A phenylalanine exposed on a helix of the CipC-like antibiotic response protein from saccharomyceta marked the site studied here. It lay beside a methionine and a second phenylalanine, in a nonpolar patch bordered by charged side chains. A minibinder of 64 residues was modelled against this patch and varied one mutation at a time. All structures were predictions, and every change in binding was a computational model's assessment of a predicted interface, with nothing measured.

Target sequence: MFGWDDAQSSYDNVQQQSDNTGSLTHEVVGGAAAFGAMKYFEDRQRKEGKPVSHAFAKEMIAGFAGAEVDKLAETKGEDAWDSFEAKRVAKQNAEQLYDQQYGGQDQYDPNAQGQHDSLNNY

Starting binder, the initial lead: SSESEYLLDSVFGMTDEDVRELAEALKNDPDQAEILKEGIRENWDKMSDEQRRKADLLLRVYNQ

Predicted complex (target, then binder):
């Protein structure tokens, strides 16, 4: 099961590899993109401080995960991995991270529950 | 604003089907819908034709 430790490890892995595109798989890229998408979502939504529906949160995070894969492809080279599969994995992983953190709540509410601790160092 | 740019960044990364799903979700989140509409207005001149097409798709579905 993909989880927050896997996401953080994938993100750190991608950040350490400046030009080593031959060792990056769509799974690692998808994990890193999911972590980045969650970080970006949390930073922006907690600045607002208002609840949003799970449906809105998940759609935003999924779109963000796809955009993160695109940003990595621009930096590392567009043919470095299968971007279709990396986006699919990133969106799936981001949804899993979201559900692991917020699945017990009726909606995303920054005042009811904090973000996952792994995000606090980024 | 940075809030509207955040929402636009996500929309531009979506497939058309994801854009339609977001538009439906926004009907239950009107504060976020207004931020997104503001972002579209503020950034229209900087958008590519494809970005404008996605923004128009979002707005059409939202207003249905």

The first round mutated binder Leu26 to Phe, at a position in the second helix that rested against target Phe56. The mutation was predicted to be deleterious. The variant could not be placed reliably on the target, so crowding by the larger ring was only a possible explanation.

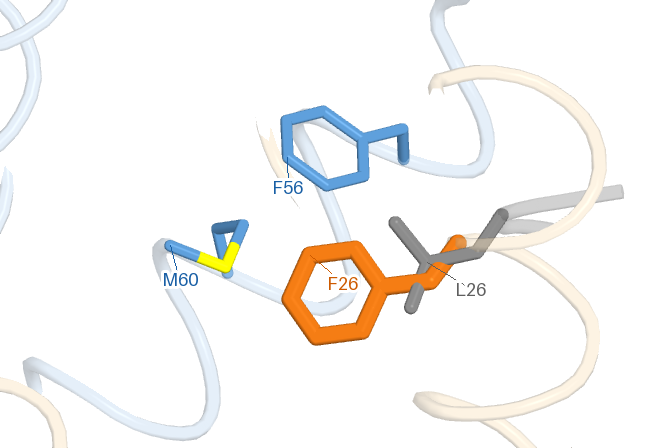
Leu26 to Phe near target Phe56 and Met60, with the old side chain gray, the new one orange and target residues blue. Dashes in these pictures mark polar contacts in a single prediction; the discussion ignores those that don't recur across predictions.

Round two changed Tyr6 to Leu in the binder's first helix, where the tyrosine lay across target Tyr40, Arg44, Met60 and Phe64. By the score, the variant was inferior to the current lead. Leucine only grazed Tyr40, suggesting that it gave up the ring's broad contact and supplied nothing in exchange.

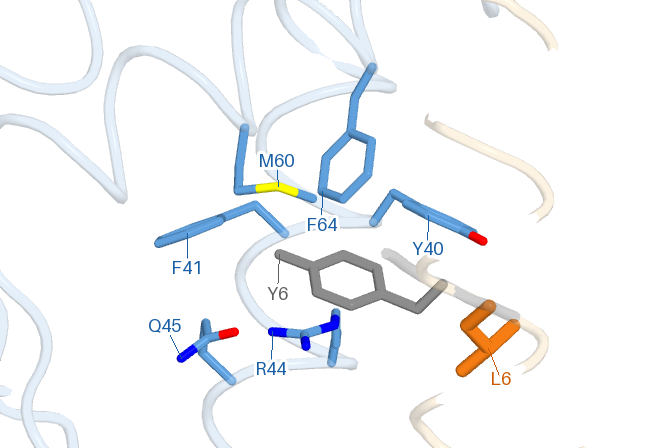
Tyr6 to Leu, with target Tyr40, Arg44, Met60 and Phe64.

One turn along that helix, binder Ser10 sat against target Met60 and Phe64, and round three mutated Ser10 to Arg. This was expected to hurt greatly. No dependable model of the complex emerged; a long, charged side chain probably suited this close, nonpolar surface poorly.

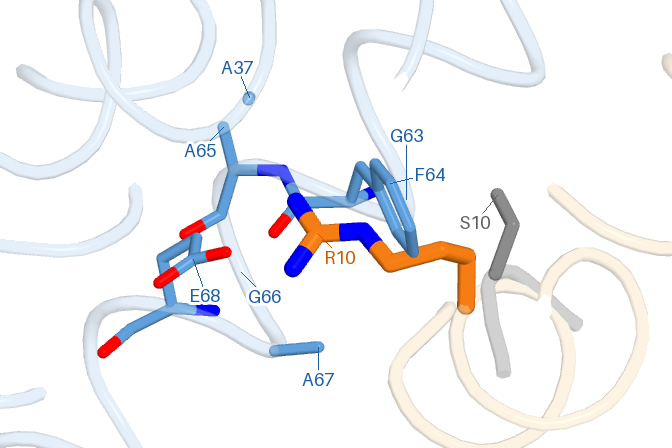
Ser10 to Arg, overlaid on the earlier design's pose near target Gly63, Phe64 and Ala67.

Round four took binder Asp29 to His. This loop aspartate touched target Val52, Ser53 and Phe56, and hydrogen-bonded to both the backbone and side chain of Ser53. The prediction was strongly deleterious, and the binding geometry became uncertain. Histidine may have been unable to reproduce the bonds accepted by the carboxylate.

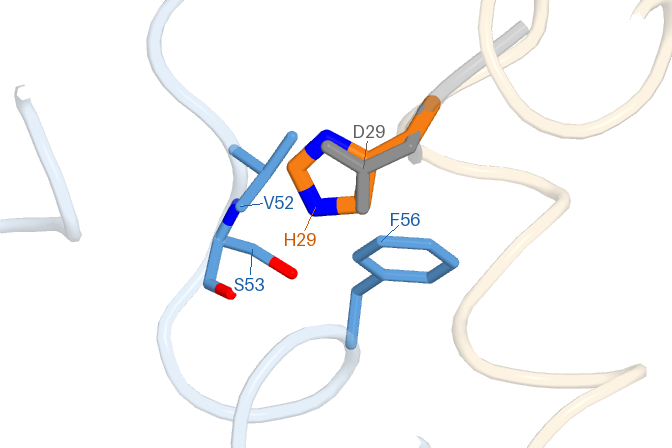
Asp29 to His, overlaid on the earlier design's pose beside target Val52, Ser53 and Phe56.

Round five mutated binder Tyr6 to Asp, again replacing the ring that covered target Tyr40, Arg44, Met60 and Phe64. The change was predicted to be neutral and was not kept. Aspartate touched Tyr40 and hydrogen-bonded to it. That bond, which a leucine side chain cannot make, may have offset the lost packing.

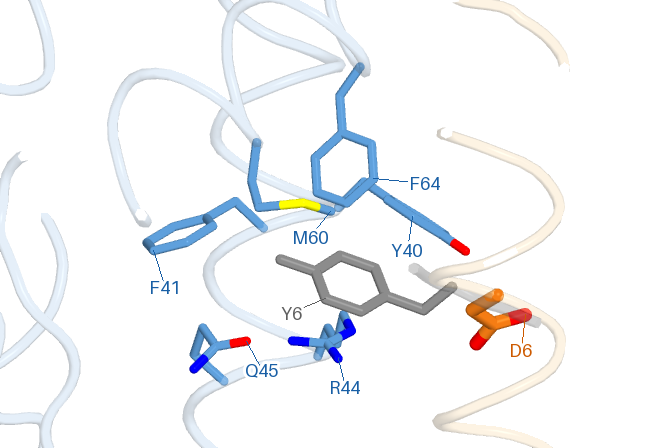
Tyr6 to Asp, with target Tyr40, Arg44, Met60 and Phe64.

In the binder's third helix, Gln32 hydrogen-bonded to target Glu48 and leaned on Val52 and Phe56. Round six changed Gln32 to Leu, and the result was far inferior by the score. With no trustworthy placement to inspect, the likely cause was the loss of a polar amide at the charged edge of the site.

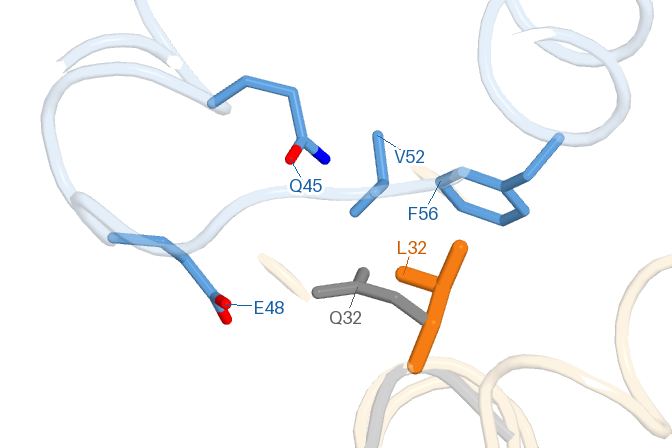
Gln32 to Leu, overlaid on the earlier design's pose among target Gln45, Glu48, Val52 and Phe56.

Round seven mutated Glu3 to Met in the binder's first helix, where the glutamate lay near the like charge of target Glu48. It was expected neither to help nor to hurt, so the starting design remained the current lead. Methionine rested against Glu48, and binder Tyr6 gained a hydrogen bond to target Gln45, but binder Gln32 lost its bond to Glu48. These gains and losses may have cancelled.

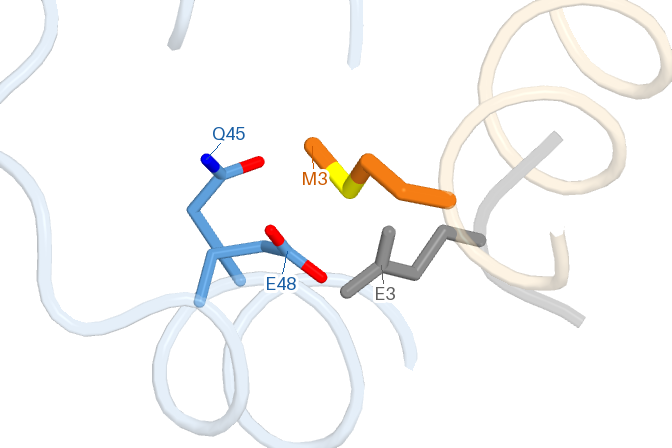
Glu3 to Met beside target Gln45 and Glu48.

Round eight changed binder Leu26 to Asn at its contact with target Phe56. A strongly deleterious effect was predicted, and the model settled on no convincing arrangement. A polar amide may have been costly to bury against an aromatic ring.

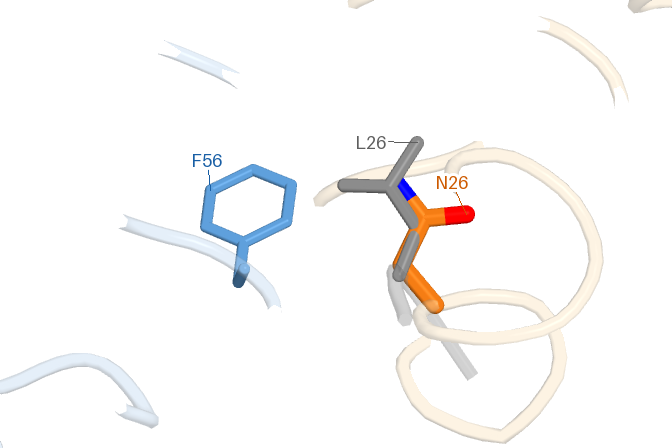
Leu26 to Asn beside target Phe56.

Binder Ser10 to Tyr, in round nine, replaced the small residue facing target Met60 and Phe64. The score placed this variant as far inferior, and its position on the target was unresolved. Since both tyrosine and arginine fared badly here, size seemed a likelier problem than charge alone.

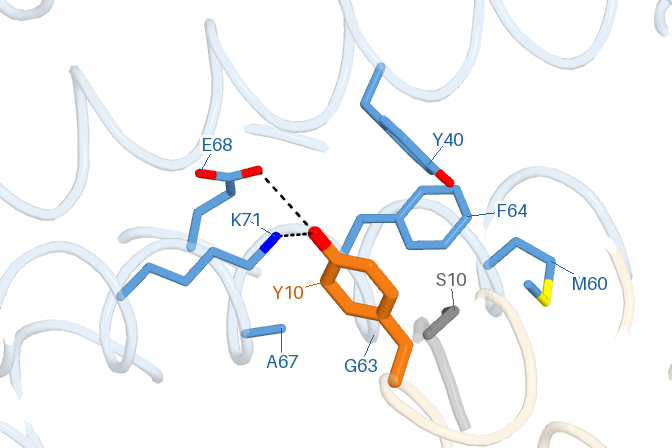
Ser10 to Tyr, with target Met60, Gly63, Phe64 and Ala67.

Round ten mutated binder Leu26 to Gly, removing the side chain that met target Phe56. The predicted effect was neutral, and leucine was retained. Glycine scarcely reached Phe56, while binder Tyr6 gained contact with target Ala67 and binder Gln32 hydrogen-bonded to target Gln45. The leucine contact thus appeared dispensable, perhaps because adjustments elsewhere compensated.

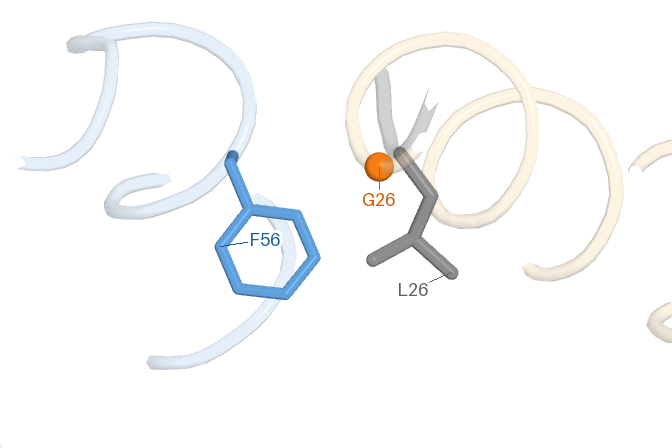
Leu26 to Gly beside target Phe56.

Round eleven changed binder Asp29 to Glu, lengthening the loop residue that bonded to target Ser53 and touched Val52, Ser53 and Phe56. This was predicted to be strongly beneficial, and the variant became the current lead. Glutamate kept the hydrogen bonds to the backbone and side chain of Ser53 and still lay against Val52 and Phe56, although it no longer packed against the serine. Its extra methylene may have let the carboxylate bond with less strain, but the contacts alone did not explain so large a gain.

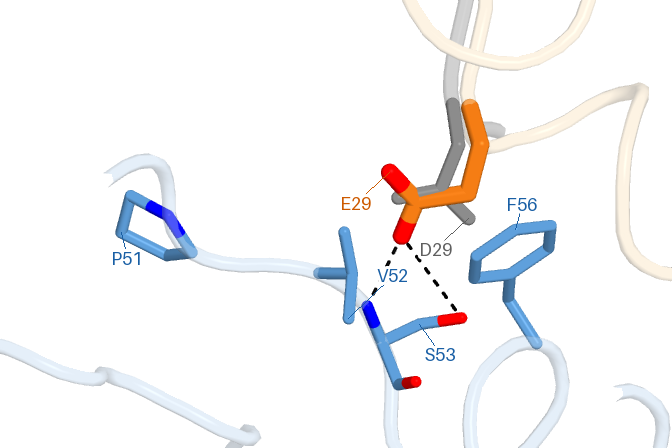
Asp29 to Glu, with target Pro51, Val52, Ser53 and Phe56.

On this background, round twelve mutated binder Gln32 to Ile. The glutamine still bonded to target Glu48 and touched Phe56. Replacing it was expected to hurt severely, and no reliable complex was obtained. As with leucine, a purely nonpolar side chain seemed ill suited beside Glu48.

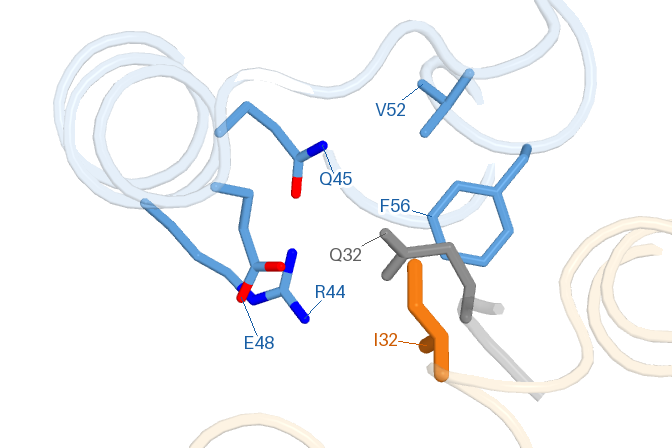
Gln32 to Ile among target Gln45, Glu48, Val52 and Phe56.

Round thirteen took binder Ser10 to Ala; in the current lead, the serine touched only target Phe64. The variant was superior by the score and was carried forward. Alanine met both Met60 and Phe64. Removing the hydroxyl plausibly matched this nonpolar surface without adding the bulk of arginine or tyrosine.

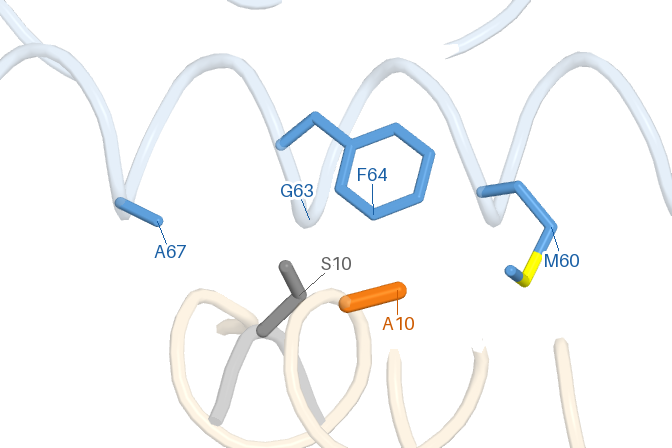
Ser10 to Ala, with target Met60, Gly63, Phe64 and Ala67.

In round fourteen, binder Leu26 to Trp enlarged the residue lying on target Phe56. The mutation was predicted to be highly deleterious. Tryptophan still touched Phe56, and binder Asp31 gained a salt bridge to target Lys50, but binder Leu7 and Asp18 lost their packing against target Phe56 and Lys91, respectively. The large ring may have displaced the binder, consistent with the result for phenylalanine.

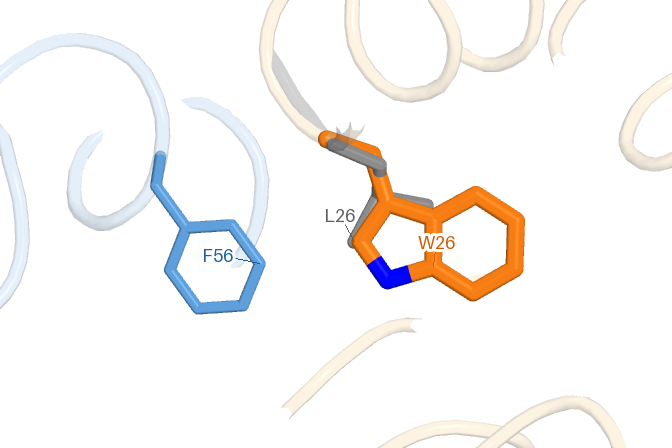
Leu26 to Trp beside target Phe56.

Round fifteen mutated Ala25 to Leu in the binder's second helix, where alanine contacted target Ala55 and Phe56. The change was expected to help, and it joined Glu29 and Ala10 in the current lead. Leucine lay against target Ala55 and Glu59, while binder Glu3, Leu7 and Asp18 lost packing against target Glu48, Phe56 and Lys91, respectively. Covering Ala55 and the aliphatic part of Glu59 may have outweighed those losses.

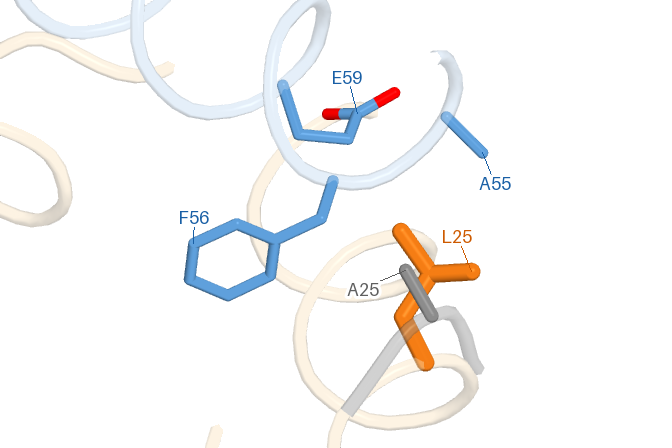
Ala25 to Leu, with target Ala55, Phe56 and Glu59.

Round sixteen changed binder Met14 to Tyr, in a loop that rested on target Glu59 and Gly63. By the score it was far inferior, and methionine stayed. Tyrosine kept those contacts and hydrogen-bonded to the backbone of target Glu59 and Met60. Binder Leu26 and Glu29 regained contact with target Phe56, and Glu29 its bond to the Ser53 backbone. However, binder Ser2 lost a hydrogen bond to target Arg44, and binder Tyr6 its packing against target Gln45. The rigid ring may have tilted the first helix away, although the contacts did not clearly account for the size of the penalty.

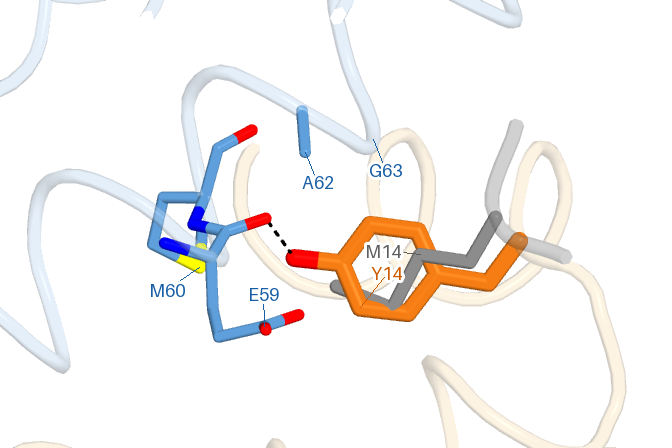
Met14 to Tyr, with target Glu59, Met60, Ala62 and Gly63.

The best design of the series combined Ser10 to Ala, Ala25 to Leu and Asp29 to Glu. It was far superior to the start by the score, and its interface was predicted with confidence.

Final binder sequence: SSESEYLLDAVFGMTDEDVRELAELLKNEPDQAEILKEGIRENWDKMSDEQRRKADLLLRVYNQ

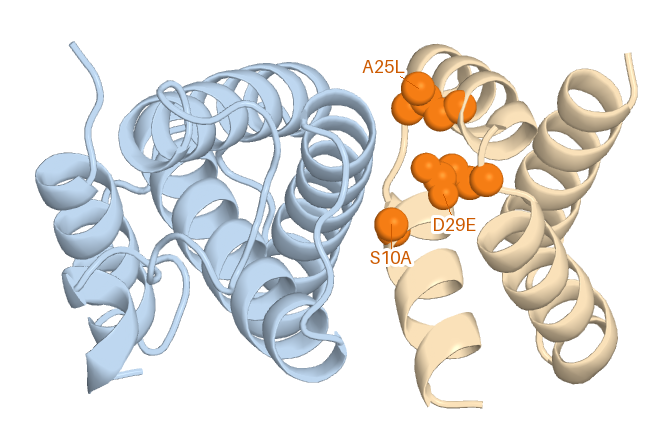
The final complex, with the target pale blue, the binder pale orange and side chains that differ from the start as orange spheres.

Overall, the predictions favored a binder that covered the target's nonpolar patch with side chains of fitting size. Binder Tyr6, Leu7 and Ala10 together covered target Met60 and Phe64, while Leu22 met target Phe56, Met14 lay over target Glu59 and Gly63, and Leu25 reached target Ala55 and Glu59. Polar contacts lined the rim: binder Ser2, Tyr6 and Asp9 hydrogen-bonded to target Arg44, Gln45 and Tyr40, respectively, and binder Asp18 formed a salt bridge with target Lys91.

Among the binder variants compared, the predictions preferred a small nonpolar residue at position 10, leucine over alanine at 25, flexible methionine over tyrosine at 14, and tyrosine or aspartate, both able to hydrogen-bond, over leucine at 6. They also favored glutamate at 29 and glutamine at 32, although neither contacted the target in the final model, which left their roles uncertain. They disfavored bulk at 10, histidine at 29, aliphatic replacements at 32, and aromatic rings or asparagine at 26, where leucine or even glycine sufficed.